# Mutating a nanobody against a YueH-like protein from Bacillaceae

Target sequence: MKIRKNFLEGLEQKVYIYENKKEEFFLIAVPAIEWSYSFLYQDEEIQSKLLHSLMERVPLETAETLSSRIVQWTTEM

Starting nanobody, numbered sequentially along the chain: EVQLVESGGGLVQAGGSLRLSCAASGRTSGIISMGWFRQAPGKERTFVARIVLSIDATYYADSVKGRFTISRDNAKNTVYLQMNSLKPEDTAIYYCAALAIVDDEYVSYYWGQGTQVTVSS

This is the structural model for those sequences.
Amino acid sequence: MKIRKNFLEGLEQKVYIYENKKEEFFLIAVPAIEWSYSFLYQDEEIQSKLLHSLMERVPLETAETLSSRIVQWTTEM
Amino acid sequence: EVQLVESGGGLVQAGGSLRLSCAASGRTSGIISMGWFRQAPGKERTFVARIVLSIDATYYADSVKGRFTISRDNAKNTVYLQMNSLKPEDTAIYYCAALAIVDDEYVSYYWGQGTQVTVSS
């Protein structure tokens, strides 16, 4: 499990990323906003799905940032 | 860092159209979204439109929905704002903005110099 930090306008959010390579999925948690999301390697349009889920919790700007960074970080793993 | 260069502003009569362009250069691979804000005389800068580049999701302020369209040209790192049915209330300095990754942990806005749009009645 990896921990990433996201800073937007001085606000820190820790993003916890669990990867299960055997079952081919990710579990993402952002405790500060009480949000989590899981997705499979083969799931399509993940950034859009993350964005729309995050928009229920945070302003659009923050949701854009987190959804983009989560896709980036999970792709790098 | 990211540099933004705007063009396409000018004077137009009410009911007319303008197309604004914004070209991004520099470290463009980290850009998450691009968009437009505007500032009328004596008022705060307000959101107009934005596009999330990786998924082409678009968002608009209520005051411009149905009249303005944001789009992009991925090959040139350029975004456009097509402004139709312009009203005197649309008169403002229009700023291009990019929300971009600065380093591994930080995301920030970059701003263009602004372009004047004047809508006469």

The structures and binding outcomes here are computational estimates, and none has been measured.

## I55W and I101V

In the starting nanobody, which is the first reference, I55 of CDR2 rests against target Q47 and S48, while I101 of CDR3 meets target R69. Changing them to tryptophan and valine is predicted to be very damaging. The model finds no reliable binding position. The bulky tryptophan may fit poorly, but shortening residue 101 could also matter.

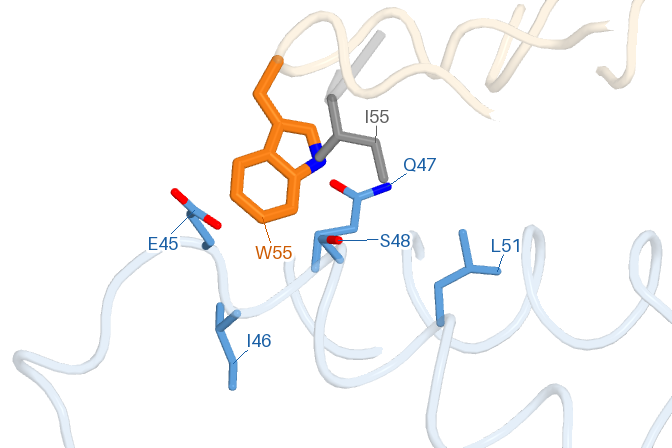
I55W near target Q47, S48 and L51, with the old side chain gray, the new one orange and target residues blue. Only one of the repeated predictions is pictured each time, with dashes for its possible hydrogen bonds; the text follows the consensus of the predictions, so the two can differ.

## S33T

S33 in CDR1 hydrogen-bonds to target E64. With threonine here, the design is far less likely to bind, by the model, and its placement becomes uncertain. Threonine keeps the hydroxyl, so its extra methyl may crowd the site or turn that hydroxyl away from the glutamate.

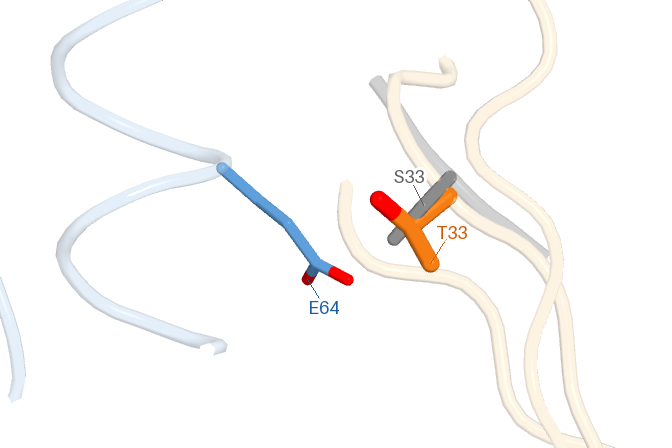
S33T beside target E64.

## V52Y and E105Y

Binder V52 touches target E64, while binder E105 contacts target K5 and F7 and hydrogen-bonds to F7, backbone to backbone. Tyrosine at both positions is predicted to be very harmful. No dependable complex emerges, perhaps because one or both rings lack room.

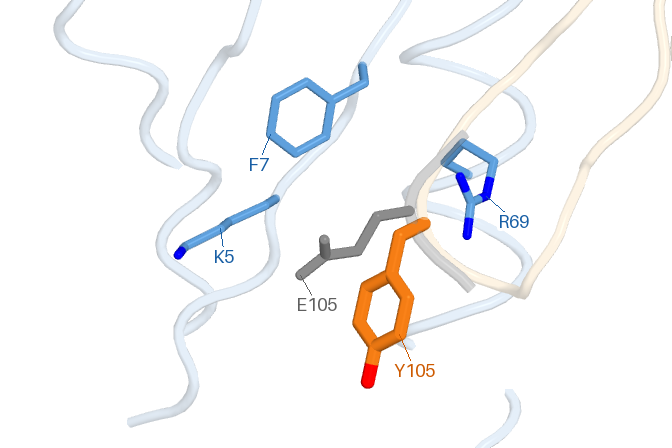
E105Y overlaid on the reference pose, with target K5, F7 and R69.

## Y59F and L99A

Binder Y59 lies against the hydrophobic target residues L51, M55 and L60, and binder L99 against target E61. Removing the tyrosine hydroxyl and trimming the leucine is predicted to be severely damaging. The model cannot place this design with confidence, and either loss could be responsible.

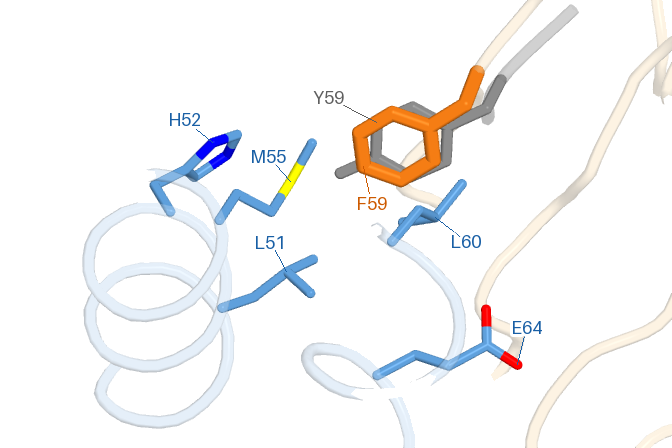
Y59F near target L51, M55, L60 and E64.

## A57F and D103N

A57 in CDR2 has no consistent target contact, and D103 in CDR3 only grazes target R69. Phenylalanine and asparagine here are predicted to be advantageous, and this design becomes the reference. F57 reaches L51 and H52 on a target helix, while N103 remains peripheral. Covering more surface with the ring is the likelier explanation, although neither mutation is tested alone.

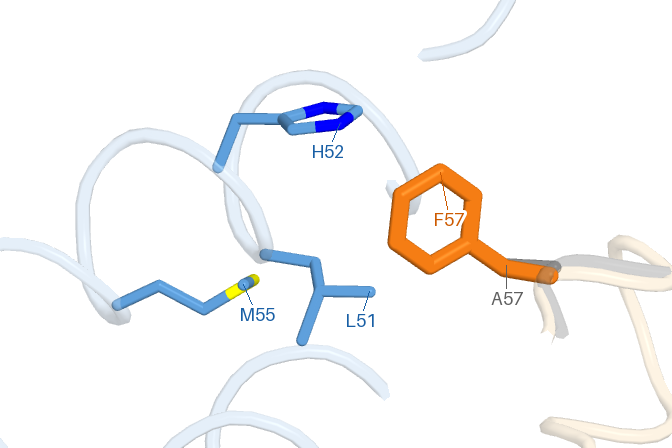
A57F with target L51, H52 and M55.

## Y59S and D104F

Binder Y59 now contacts target M55 and L60, and the backbone of binder D104 hydrogen-bonds to target R69. Substituting serine and phenylalanine is predicted to be highly harmful. The binding position is unresolved, but losing a ring beside hydrophobic residues or a negative charge beside arginine could each be costly.

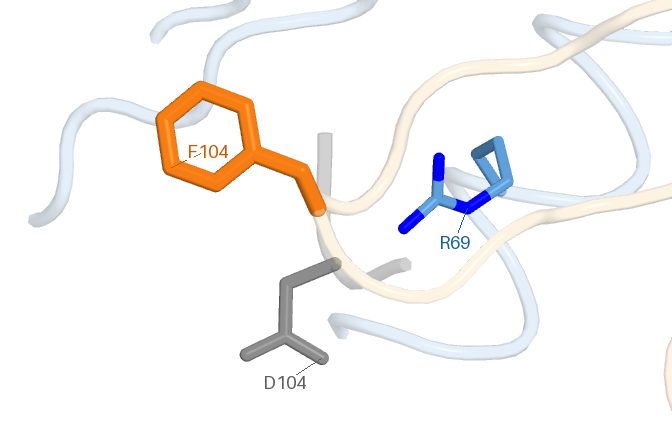
D104F overlaid on the reference pose, beside target R69.

## I32L and Y59Q

I32 in CDR1 sits against target E64 and S68, and binder Y59 against target M55 and L60. By the model, leucine and glutamine make binding much less likely. No clear pose results. Polar glutamine may be a poor substitute for the ring, though leucine's different branching could contribute.

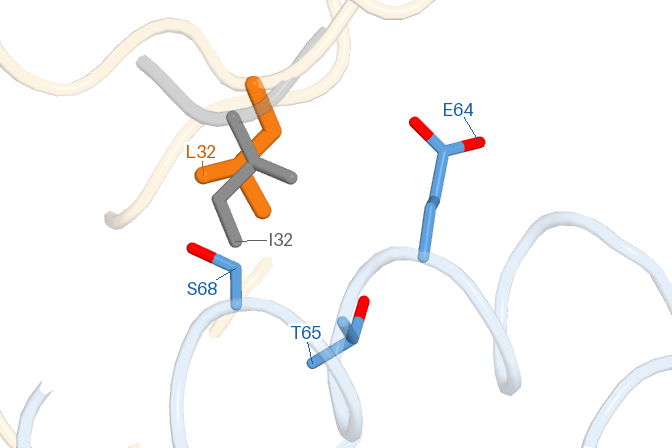
I32L with target E64, T65 and S68.

## Y59F and Y106F

These mutations remove the hydroxyls from binder Y59, next to target M55 and L60, and binder Y106, next to target F7. The pair is predicted to be harmful. Both rings keep their partners, but binder F57 trades target L51 for S48. That shift suggests a hydroxyl may help position its neighbors.

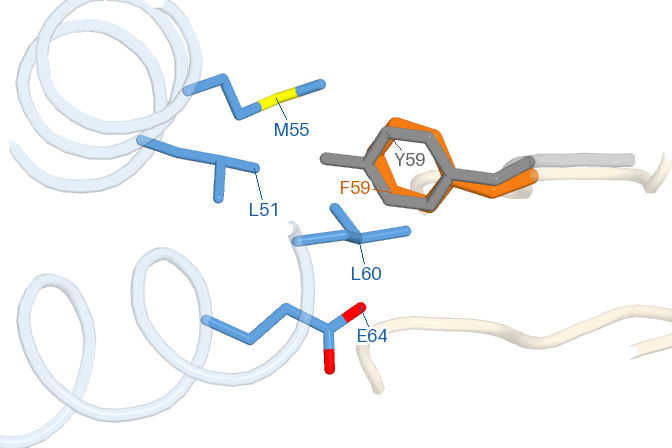
Y59F among target L51, M55, L60 and E64.

## I55L and E105D

Binder I55 contacts target Q47 and S48, and binder E105 lies along target K5 and F7. Leucine and aspartate preserve their chemical classes. The design is predicted to be far less likely to bind, and its interface cannot be modelled reliably. Shape or reach may therefore matter at one or both sites.

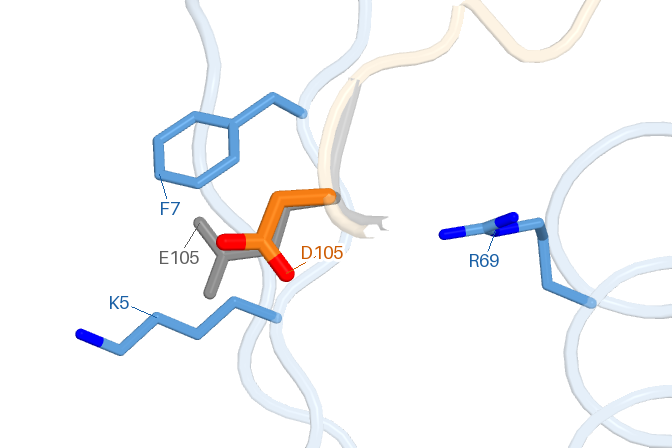
E105D near target K5, F7 and R69.

## L99M and Y109R

In CDR3, L99 contacts target E61, while Y109 only brushes target E9 and E61 in this reference. Methionine and arginine are together predicted to be damaging. M99 adds target L8, R109 forms salt bridges with both glutamates, binder R50 bridges to E61, and binder I32 reaches target T65. These gains do not explain the outcome: more contacts need not mean better predicted binding.

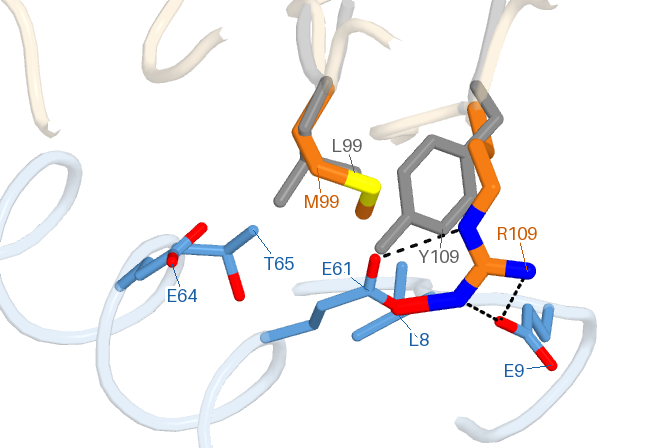
L99M and Y109R with target L8, E9, E61 and T65.

## V52L

Binder V52 touches target E64, and leucine lengthens it by one carbon. The mutation is predicted to be strongly advantageous and joins A57F and D103N in the reference. L52 keeps E64 and also reaches target L51, while binder I32 gains target T65. Leucine probably fills a gap between the target helices that valine leaves open.

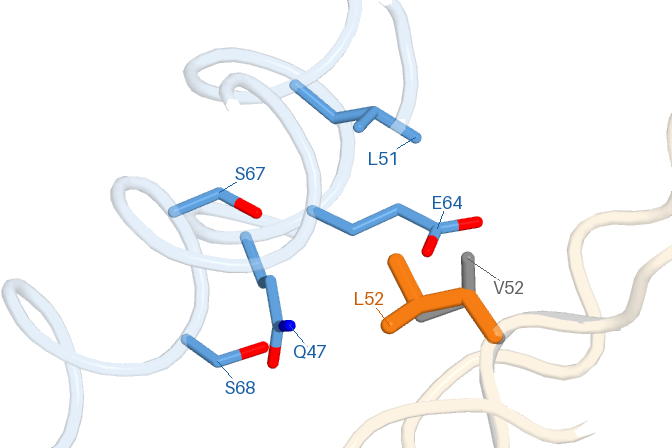
V52L near target Q47, L51, E64 and S67.

## V107I

V107 in CDR3 pairs its backbone with that of target F7 and nestles against target L8 and T65. Isoleucine is predicted to be very harmful in this reference. It retains those contacts and adds target R69, while binder E105 loses target K5. The extra bulk may strain the surrounding loop, though the contacts hardly account for so large an effect.

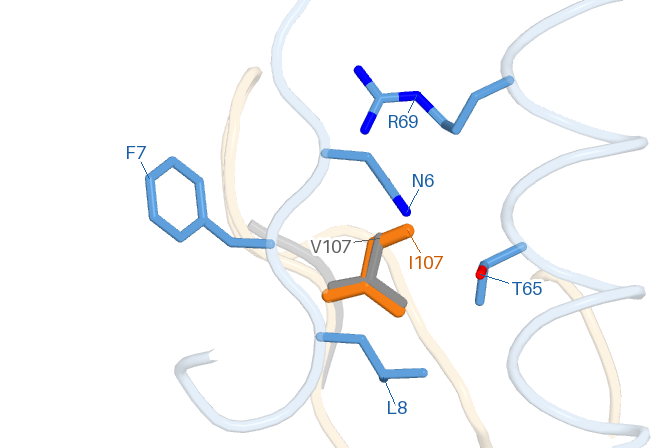
V107I with target F7, L8, T65 and R69.

## I55V and L99Y

Binder I55, against target Q47 and S48, shrinks to valine, while binder L99, against target E61, grows to tyrosine. The model makes this design far less likely to bind and gives it no trustworthy placement. Lost contact at 55 and crowding at 99 are both plausible causes.

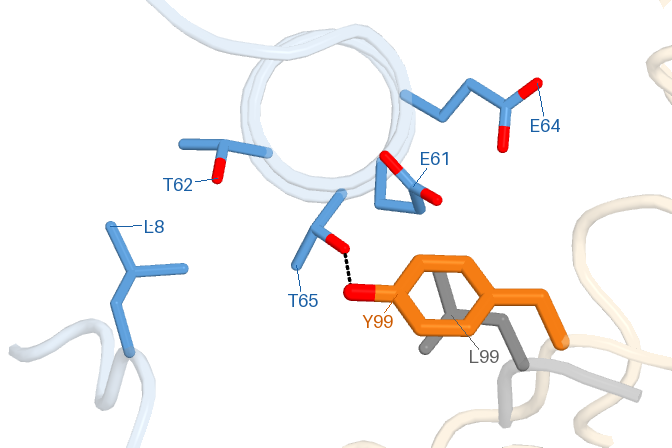
L99Y near target L8, E61 and T65.

## Y106I

The ring of binder Y106 leans on target F7. Isoleucine is predicted to be tolerated, with essentially no change, so the reference stays. I106 only skims F7, binder R50 gains target E61, and binder I32 loses target T65. Close aromatic contact at 106 thus appears dispensable.

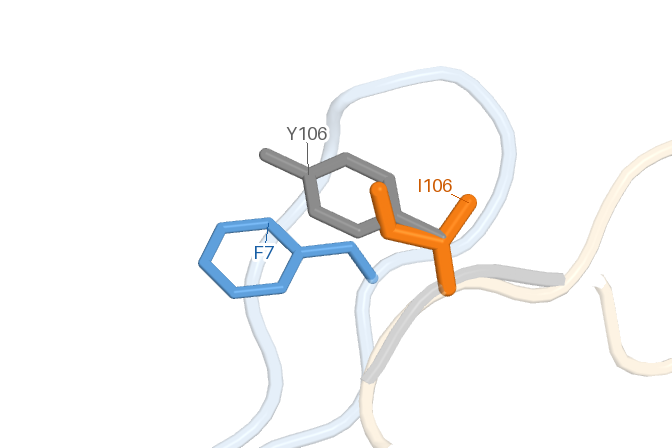
Y106I beside target F7.

## I32G and Y59E

In the current reference, binder I32 contacts target E64, T65 and S68, and binder Y59 contacts target L60. Glycine and glutamate are predicted to be severely damaging, leaving the pose uncertain. Glycine removes a side chain altogether, while glutamate brings charge to a hydrophobic patch, so either could be the cause.

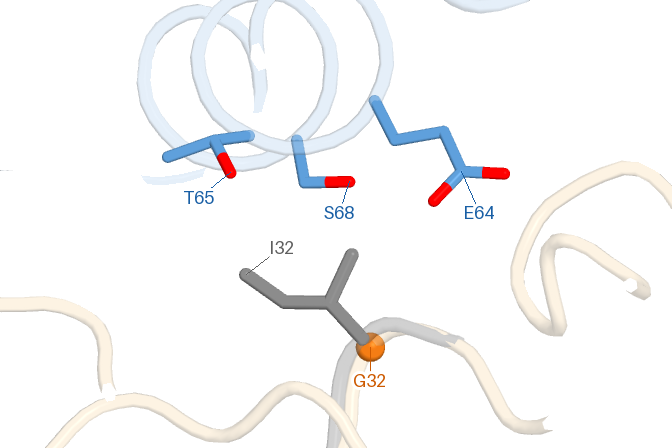
I32G overlaid on the reference pose, with target E64, T65 and S68.

## I55S and Y109E

Binder I55 rests on target Q47 and S48, and binder Y109 now lies against target E61 and hydrogen-bonds to it. With serine and glutamate, binding is much less likely, by the model, and no convincing complex forms. Serine covers less surface, and E109 may repel target E9 and E61.

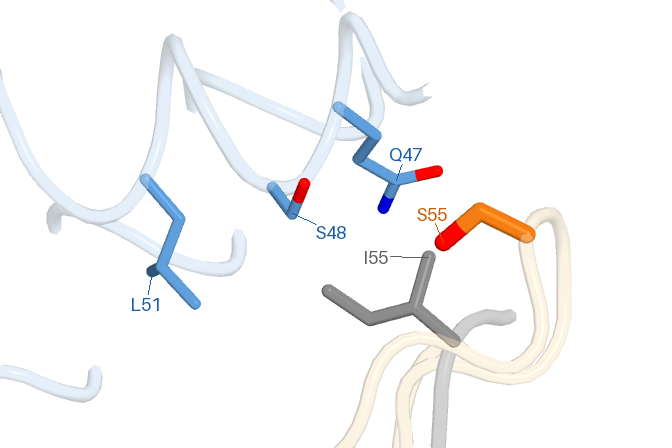
I55S near target Q47, S48 and L51.

## L52N and Y109H

Binder L52 spans target L51 and E64, while binder Y109 hydrogen-bonds to target E61. Asparagine and histidine are predicted to be very harmful together. N52 hydrogen-bonds to E64 but loses L51, and H109 keeps the bond to E61. Binder S54 and E105 also lose target Q47 and K5, respectively. A polar bond at 52 seems a poor exchange for hydrophobic contact.

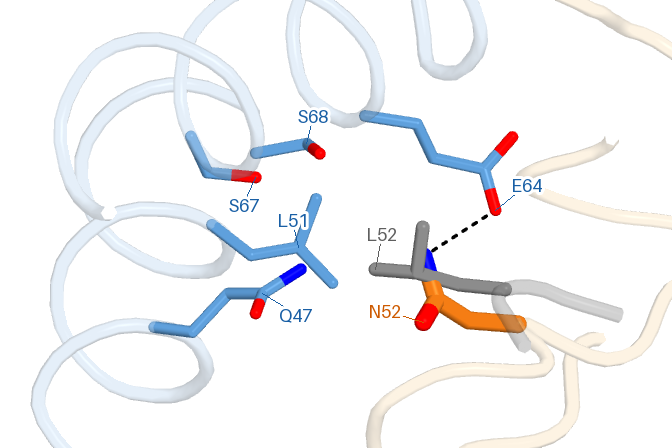
L52N with target Q47, L51 and E64.

## Y109H

Here binder Y109, the partner of target E61, changes alone. Histidine is predicted to be harmful, though less so than the preceding pair, which implies that L52N carries its own cost. H109 keeps the hydrogen bond and adds target E9, binder R50 forms a salt bridge with E61, and binder I32 loses target T65. The tolerated Y106I design also loses that contact, so the cause remains unclear.

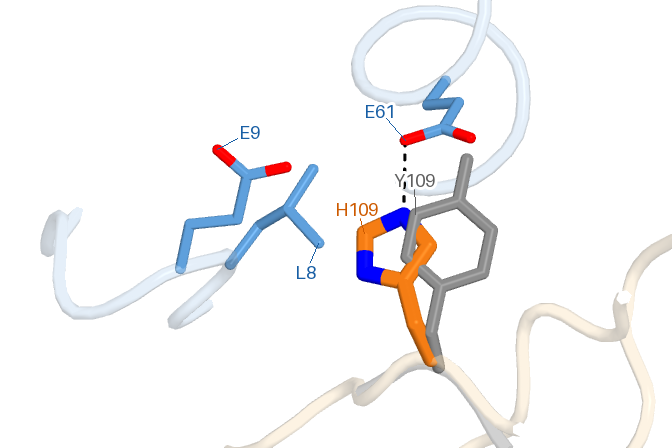
Y109H near target L8, E9 and E61.

## E105P and V107I

Binder E105 and V107 both hydrogen-bond through their backbones to target F7. E105 also touches target K5 and F7, and V107 touches target L8 and T65. Proline and isoleucine together are predicted to be helpful, and both enter the reference.

P105 gives up K5 but keeps its hold on F7. I107 retains the valine's contacts and adds target N6 and R69, plus a backbone hydrogen bond to target E9. Binder L99 gains T65, and binder D104 exchanges its backbone bond to R69 for a salt bridge. Since V107I alone is predicted to be very harmful, E105P makes the difference, perhaps by stiffening CDR3 in a shape that accommodates isoleucine. Proline alone is untested.

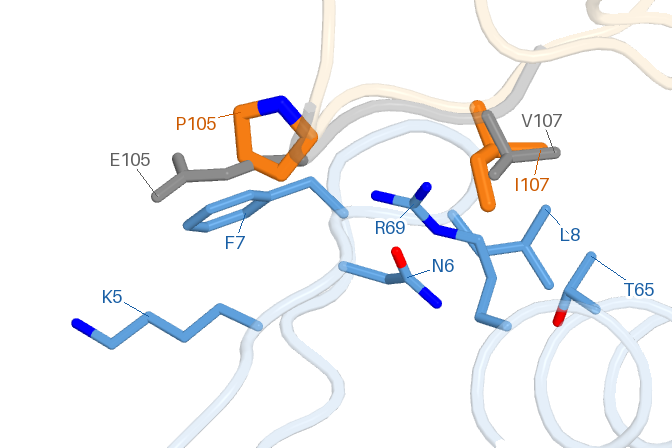
E105P and V107I with target K5, N6, F7, L8, T65 and R69.

## The resulting nanobody

The best design carries V52L, A57F, D103N, E105P and V107I. By the model, it is far more likely to bind than the starting nanobody, and its interface is predicted with confidence.

Final sequence: EVQLVESGGGLVQAGGSLRLSCAASGRTSGIISMGWFRQAPGKERTFVARILLSIDFTYYADSVKGRFTISRDNAKNTVYLQMNSLKPEDTAIYYCAALAIVNDPYISYYWGQGTQVTVSS

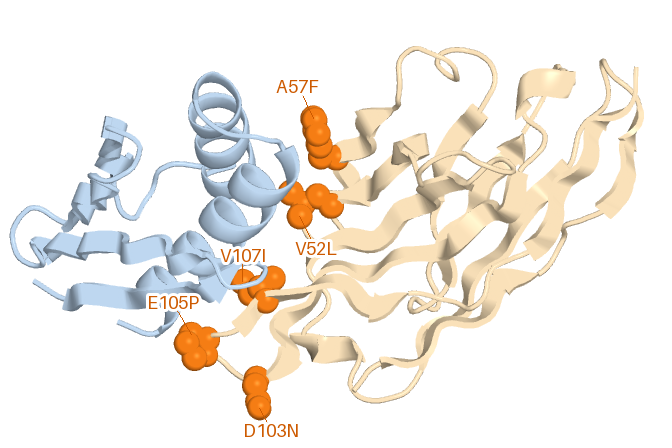
The final complex, with the target pale blue, the nanobody pale orange and the mutated side chains as orange spheres.

## What this target wants from a binder

The predictions favor hydrophobic cover from CDR2 over target L51, H52, M55 and L60. Binder L52 has the clearest support, while F57 helps as part of a pair. Binder Y59 and I55 are best retained, as are I32 and L99, although all are changed only alongside other mutations.

Polar partners complete the modelled interface on the helices. Target E64 takes a hydrogen bond from the small binder S33 and a salt bridge from binder R50. Target Q47, E61 and R69 pair with binder S54, Y109 and D104, respectively.

Along target F7 to E9, the predictions favor backbone pairing with CDR3, with P105 and I107 introduced together. Binder position 106 accepts tyrosine or isoleucine.

The predictions argue against threonine at binder position 33, asparagine at 52, histidine at 109, and isoleucine at 107 without the proline. Designs with either charge at 109 also fare worse, though each carries a second mutation. Overall, precise fit appears to count for more than additional polar contacts.